A helical minibinder against a Sigma-70 family RNA polymerase sigma factor

A surface that mixes aromatic and aliphatic side chains with amides and charged groups sets a binder a double problem: it must cover the hydrocarbon without stranding polar atoms away from water. Such a surface, formed mostly by helices, was the site considered here on an RNA polymerase sigma factor of the Sigma-70 family from Flavobacteriaceae.

Target sequence: MNQKPHADHIYIEALLKNDSRVLSQLYEKFSHKIVTYVRNNNGNADDAQDIIQETLVTIYHQAKEKNFVLTCPFDAYFYLLCKRRWLNELKKRGTNRVTILEDEASIKDEHEQQVEETEIFEQQNQLFESKFKELGAKCQELLKATFKIKSMEEVAEFLGVTYGYARKKKSQCMGKLTQLVKDSNEFQQLKRY

Starting minibinder, of 63 residues: MEELEREIRELLEQIAEYSPEDERKYMNDFMYLKIAGEEGMPERFRRLIRHMRRRLEWLRRNQ

Predicted structure:
């Protein structure tokens, strides 16, 4: 494995110096994915704050005590550690409920599956949103309406178009979106789920 | 399948009451499943419903 330092190792060095300005910059620059992940996985902003702080302490100790050298982008490393810490916190909350729990193995599987499912949905969401934005605004508006409103007659009325136009445009827009998604490299990885 | 899709639409309305951002993301997930799904379609929709229900329960408890 190549262990050459990544350019982002400068953030590790800044963390070791305990520079409060750099720590604030790290939070502003790298926390977004963590906050989103925790909120999407049965947490809140306070939980995300705790996870971020605890993870920074862990990285500090790795750097100080073990001569840790960052070999990848900081956001990738930080995010991975935060995800793992939040997963462990969910397992603890599942086993620390007031009621007496009899099947710890079953509880662990449920929480792990939930987090894994959320990761899959996040990746699918990112792929979809990227390709959906490549559609024109009229396609975006039409498709959103067709998924919220069951009747194509009501969709047409909502959009102020004829029924025939709405049906034809839906077919064209869906076909284009389907092609964009299915032709992507990301889809090949995701379709196995 | 109509039943599963109806349930997703109902959950989207309920989630939107608490978090329009969450509703938008789940709408994307719903659209993705409709264009990506072939075999195993009902199970993929049930998985999404399960996730949406857990999120809605959390939203109600923590709002």
């Amino acid at each position: 494995m190549n262990q050459k330092p990544h350019a982002d190792h400068i953030y590790i060095e800044a963390l070791l110096k305990n520079d409060s300005r750099v720590l604030s910059q790290l939070y502003e620059k790298f926390s977004h994915k963590i906050v989103t992940y925790v909120r999407n996985n049965n947490g809140n902003a306070d939980d995300a704050q705790d996870i971020i702080q605890e993870t920074l302490v862990t990285i500090y100790h790795q750097a100080k005590e073990k001569n840790f050298v960052l070999t990848c982008p900081f956001d990738a490393y930080f995010y991975l550690l935060c995800k793992r810490r939040w997963l462990n916190e969910l397992k603890k909350r599942g086993t620390n409920r007031v009621t007496i729990l009899e099947d710890e193995a079953s509880i662990k599987d449920e929480h792990e599956q939930q987090v894994e499912e959320t990761e899959i949905f996040e990746q699918q969401n990112q792929l979809f949103e990227s390709k959906f934005k490549e559609l024109g605004a009229k396609c975006q508006e039409l498709l959103k309406a067709t998924f919220k409103i069951k009747s194509m007659e009501e969709v047409a009325e909502f959009l102020g178009v004829t029924y025939g136009y709405a049906r034809k445009k839906k077919s064209q827009c869906m076909g284009k979106l389907t092609q964009l998604v299915k032709d992507s490299n990301e889809f090949q990885q995701l379709k196995r789920y | 399948m109509e039943e599963l899709e109806r349930e997703i639409r109902e959950l989207l309305e309920q989630i939107a009451e608490y978090s329009p951002e969450d509703e938008r993301k789940y709408m994307n997930d719903f659209m993705y499943l409709k264009i990506a799904g072939e075999e195993g379609m009902p199970e993929r929709f049930r998985r999404l419903i399960r996730h949406m229900r857990r999120r809605l329960e959390w939203l109600r408890r923590n709002q």

Each mutant carried one replacement and was compared with the incumbent, the best design up to that point. All structures and binding outcomes were computed, and none was checked by experiment.

Mutant 1. With binder Arg50 changed to His, the predicted grip on the target was about the same as before. Arg50, in the third helix, had formed a salt bridge with target Glu117, whereas the shorter histidine found no lasting partner, and the binder shifted on the site. The ion pair apparently contributed little net stability, and the starting design remained the incumbent.

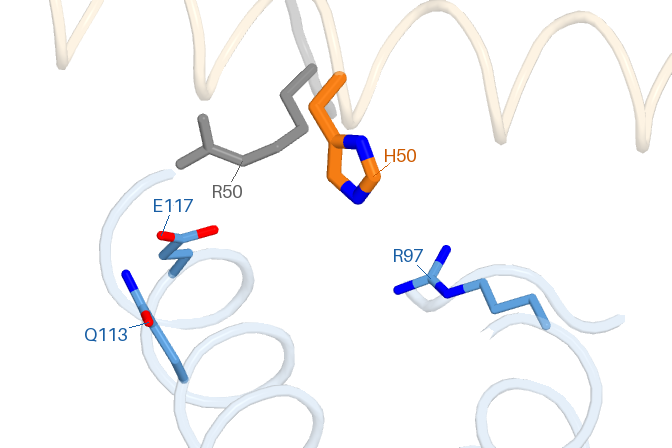
Arg50 to His near target Gln113 and Glu117, with the old side chain in gray, the new one in orange and target residues in blue. In every panel, a dashed line is a polar contact in that particular model; a bond that most other predictions lack is treated as absent in the text.

Mutant 2. When binder Tyr32 was changed to Gln, the prediction was much looser binding. From the second helix, the tyrosine had rested against target Gln124, Phe128, Val181 and Phe187, a mostly nonpolar cluster. The mutant could not be placed reliably, so its contacts were unknown, but a slender amide was probably a poor substitute for a broad ring. Tyr32 stayed.

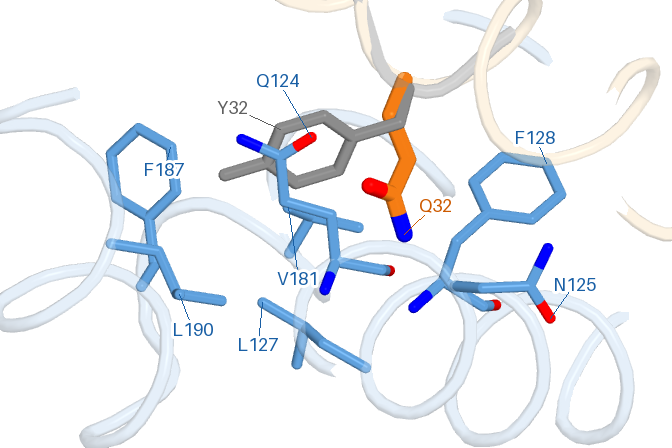
Tyr32 to Gln, with target Gln124, Phe128, Val181 and Phe187.

Mutant 3. With Lys34 changed to Val, the modelled binder held the target less firmly. This second-helix lysine had lain against target Phe147, and no dependable arrangement emerged for the mutant. Valine is shorter and its branched side chain suits helices less well, so lost reach or a less stable helix might have been responsible. The lysine was retained.

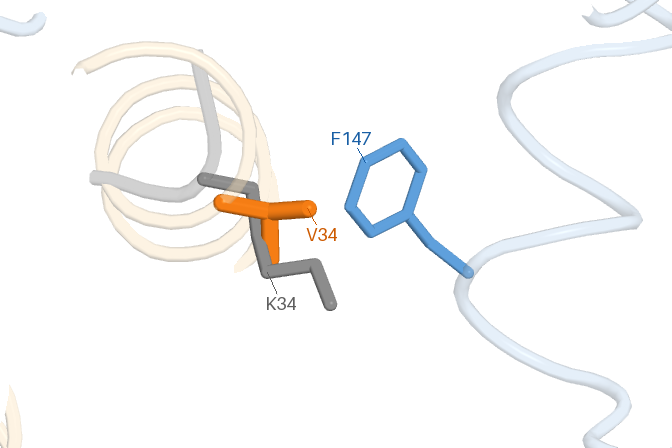
Lys34 to Val beside target Phe147.

Mutant 4. Changing binder Tyr32 to Ser was expected to weaken binding severely. The position of this mutant on the target was uncertain. Serine kept a hydroxyl group but lacked the ring that had reached target Phe128, Val181 and Phe187, which suggested that a small polar group could not fill that space. The incumbent stood.

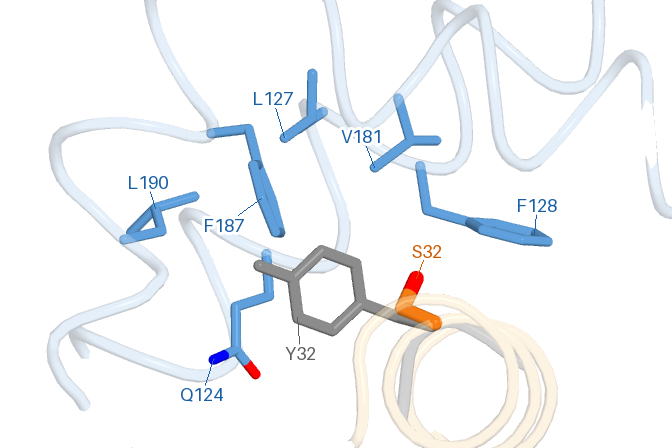
Tyr32 to Ser among target Gln124, Phe128, Val181 and Phe187.

Mutant 5. For binder Lys25 to Asn, the computed verdict was a neutral change. Residue 25, in the second helix, made a hydrogen bond to target Asn125 through its backbone both before and after. A main-chain bond asks little of the side chain, which plausibly explained the tolerance. The replacement was not carried forward.

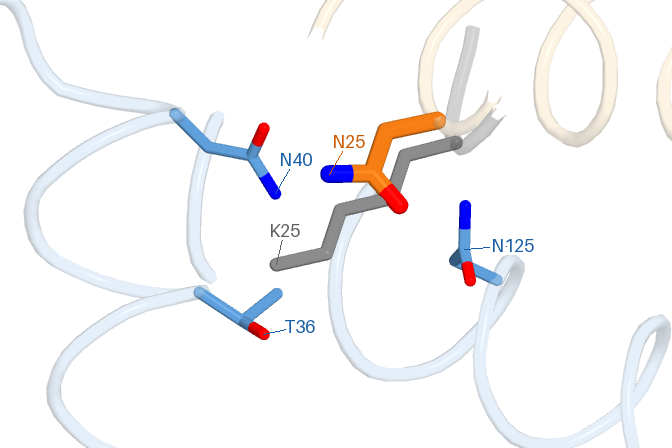
Lys25 to Asn, with target Thr36, Asn40 and Asn125.

Mutant 6. Introduced into the incumbent, Glu23 to Asp produced no net change in predicted binding. Although one methylene shorter, aspartate preserved the salt bridge from the second helix to target Lys148. Elsewhere, binder Arg55 gained contacts with target Asn40 and Asn42, while binder Asn28 ceased to lean on target Asn125. These adjustments seemed to balance or to matter little, and Glu23 was kept.

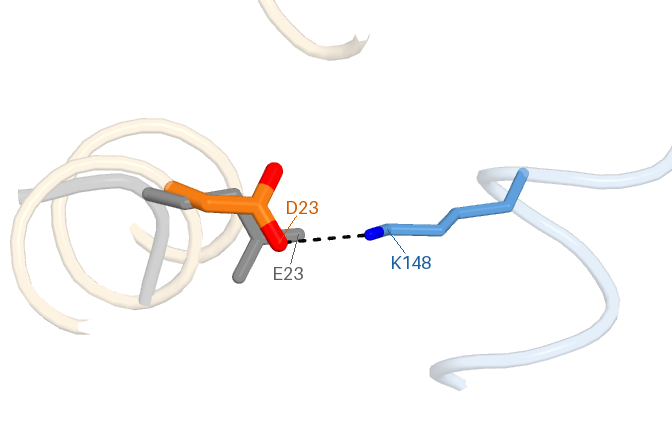
Glu23 to Asp beside target Lys148.

Mutant 7. With binder Tyr32 changed to Asp, the predicted grip was far looser than before. No trustworthy complex was obtained. Besides giving up the ring, the replacement would have brought a carboxylate toward target Phe128, Val181 and Phe187, where little could repay the cost of stripping away its water. The starting design remained in place.

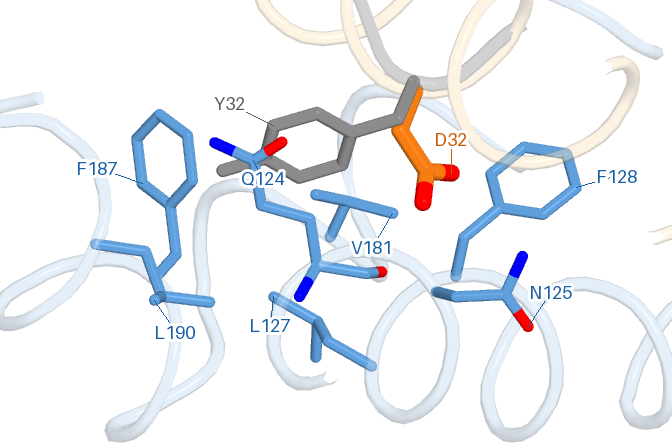
Tyr32 to Asp, with target Gln124, Phe128, Val181 and Phe187.

Mutant 8. When binder Ala36 was changed to Gln, the prediction was tighter binding. The alanine, late in the second helix, had sat against target Phe187; glutamine only grazed that residue and target Gln124, Lys182 and Tyr193. Neighboring binder Ile35 gained contact with target Lys182, while binder Arg44 lost its hydrogen bond to the backbone of target Lys191. A longer, polar side chain may have suited this mixed surface, though such light contacts did not fully explain the gain. This mutant became the incumbent.

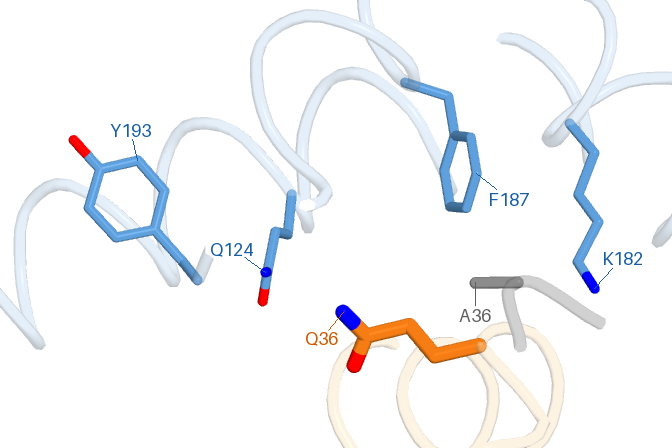
Ala36 to Gln, with target Gln124, Lys182, Phe187 and Tyr193.

Mutant 9. With Arg9 changed to Trp, the modelled binder held the target far less firmly. Arg9 had reached from the first helix to donate a hydrogen bond to the backbone of target Phe147. The mutant could not be positioned with confidence, so the cause was conjectural, but a rigid, bulky indole may not have fitted where a flexible chain had passed. Arg9 was retained.

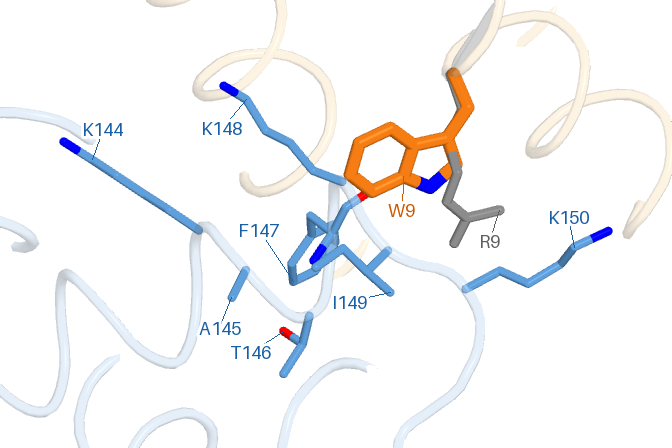
Arg9 to Trp beside the target segment from Lys144 to Lys150.

Mutant 10. Changing binder Met31 to Gln was expected to improve binding greatly. The second-helix methionine had touched target Phe128, Lys144 and Phe147, and glutamine kept contact with the aromatic residues alone. Binder Ile35 now reached target Met174, and binder Gln36 formed a hydrogen bond to the backbone of target Tyr193. Meanwhile binder Phe30 and Lys34 left target Phe147, and binder Met27 left target Lys148. Since the new amide showed no hydrogen bond to the target, the benefit may have come from a reseating of the helix. Gln31 joined Gln36 in the incumbent.

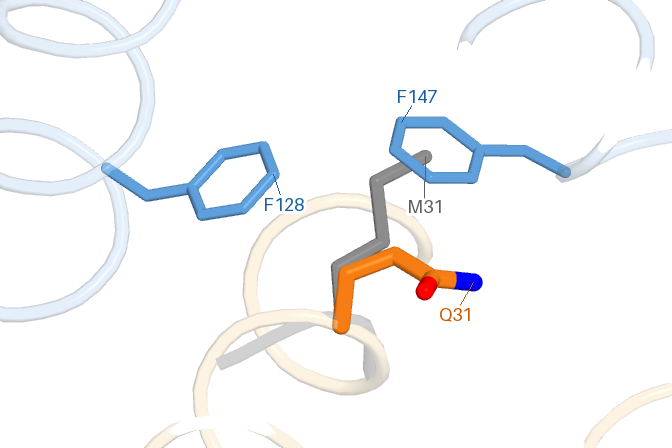
Met31 to Gln, with target Phe128 and Phe147.

Mutant 11. For binder Tyr32 to Val, the computed verdict was a large setback. Valine still met target Gln124 and Phe128 but fell short of Leu127, Val181 and Phe187. Binder Ile35 also parted from target Phe128 and Met174, and binder Arg9 lost its bond to target Phe147. New hydrogen bonds from binder Arg44 and Arg47 to the target backbone at Lys191 and Tyr193 did not compensate. Nonpolar character without the reach of the ring appeared insufficient, and Tyr32 stayed.

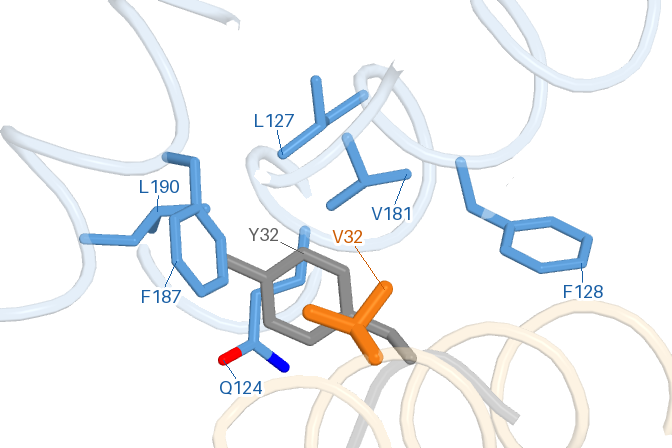
Tyr32 to Val among target Gln124, Leu127, Phe128, Val181 and Phe187.

Mutant 12. Introduced into the incumbent, His51 to Leu produced a loss in predicted binding. From the third helix, histidine had touched target Thr118 and Phe121 and made a hydrogen bond to the threonine; leucine kept only Phe121. Binder Leu33 and Arg44 gained contacts with target Phe121 and Lys191, respectively, but binder Gln36 lost its bond to target Tyr193. Imidazole probably suited the position because it could serve a hydroxyl and an aromatic neighbor at once. His51 was kept.

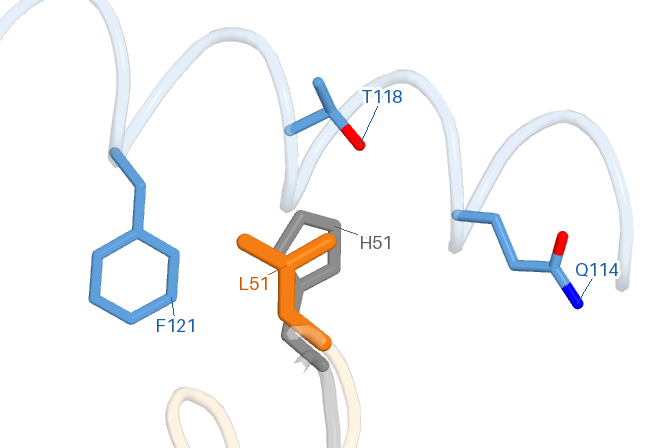
His51 to Leu, with target Gln114, Thr118 and Phe121.

Mutant 13. With binder Asp29 changed to Ile, the predicted grip was far tighter than before. The second-helix aspartate had lain against target Phe121, and isoleucine covered both that ring and target Asn125. Exchanging a charge for hydrocarbon beside an aromatic residue likely made the contact cheaper to bury. Binder Gln36 traded its bond to target Tyr193 for contact with Lys191, while binder Tyr32 and Arg47 no longer rested on target Leu127 and Glu117, respectively. Ile29 was carried forward with Gln31 and Gln36.

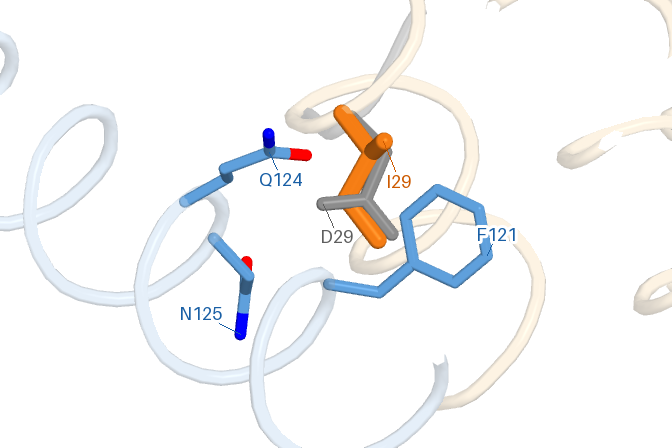
Asp29 to Ile, with target Phe121, Gln124 and Asn125.

Mutant 14. When binder Arg50 was changed to Gly, predicted binding held steady. In this incumbent the arginine only brushed target Glu117, and glycine made no persistent contact, while a salt bridge appeared between binder Lys25 and target Glu122. As with histidine earlier, the interface seemed to depend little on this side chain. The incumbent was unchanged.

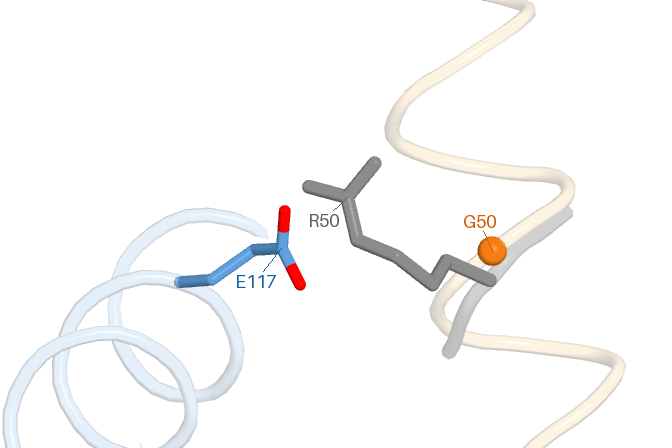
Arg50 to Gly near target Glu117.

Mutant 15. With Ile29 changed to Phe, the modelled binder held the target much less firmly. Phenylalanine remained on target Phe121 but touched Gln124 in place of Asn125, and binder Asn28 also lost its packing against target Asn125. Binder Tyr32 regained target Leu127, and binder Gln36 returned from target Lys191 to Tyr193, to which binder Arg44 lost a hydrogen bond. The larger, flat ring probably fitted poorly and disturbed its neighbors. Ile29 stayed.

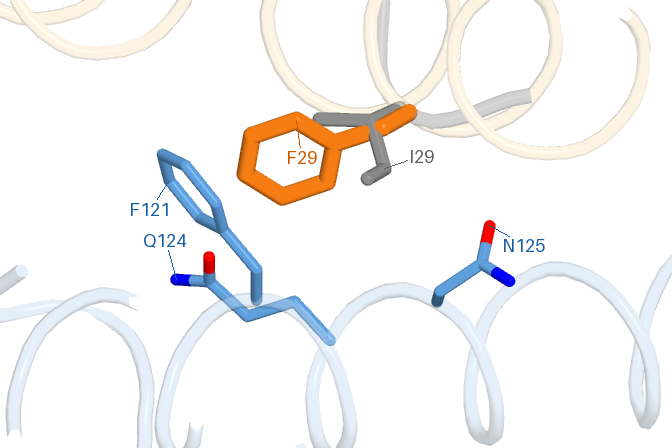
Ile29 to Phe, with target Phe121, Gln124 and Asn125.

Mutant 16. Changing binder Glu23 to Arg was expected to leave binding much as it was. The charge reversal removed the salt bridge with target Lys148, but the new arginine made a hydrogen bond to the backbone of target Phe147 as binder Arg9 lost its own. One arginine apparently stood in for the other, and the ion pair seemed dispensable. The replacement was not adopted.

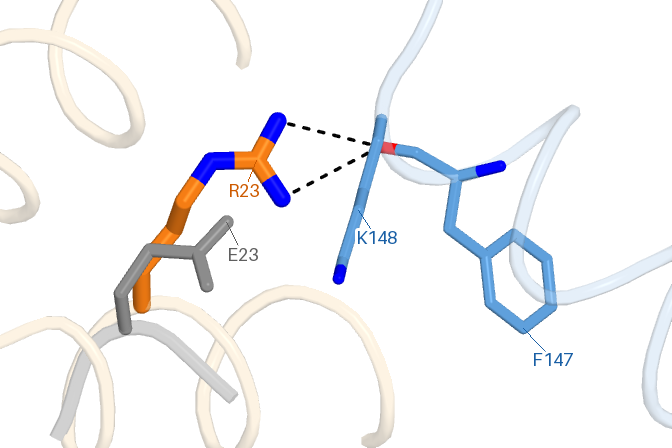
Glu23 to Arg, with target Phe147 and Lys148.

The best design was mutant 13, which combined Asp29 to Ile, Met31 to Gln and Ala36 to Gln. Its interface was modelled with confidence, and its predicted binding was far better than that of the starting design.

Final sequence: MEELEREIRELLEQIAEYSPEDERKYMNIFQYLKIQGEEGMPERFRRLIRHMRRRLEWLRRNQ

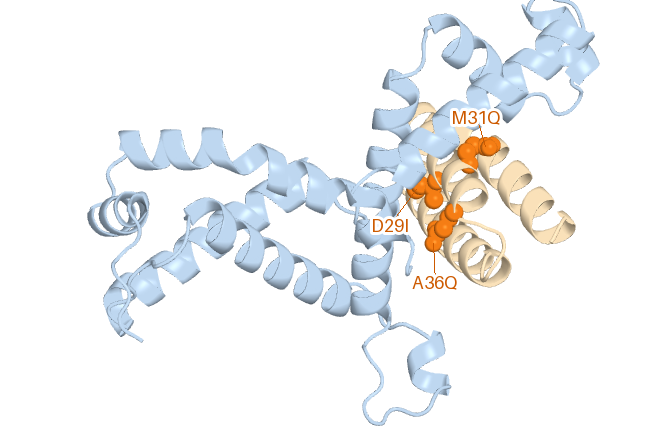
The whole final complex, with the target in pale blue, the binder in pale orange and the side chains that differ from the start as orange spheres.

The predictions favored a binder whose second helix covered target Phe121, Phe128, Phe147 and Phe187 with side chains of suitable shape. Binder position 32 called for the large ring of tyrosine, since glutamine, serine, aspartate and valine all fared far worse. Position 29 preferred branched, nonpolar isoleucine to either a carboxylate or a phenyl ring, and glutamine was favored over methionine at 31 and over alanine at 36. Binder Ile35, against target Phe128, Met174, Leu177 and Val181, and binder Asn28, bonded to target Asn125 and Glu129, added to this face, though neither was varied. On the flanking helices, the predictions favored hydrogen-bonding histidine at 51 and flexible arginine at 9, while binder positions 23, 25 and 50 tolerated the replacements tried. They argued against adding hydrophobicity indiscriminately: tryptophan at 9, valine at 34 and leucine at 51 each weakened computed binding.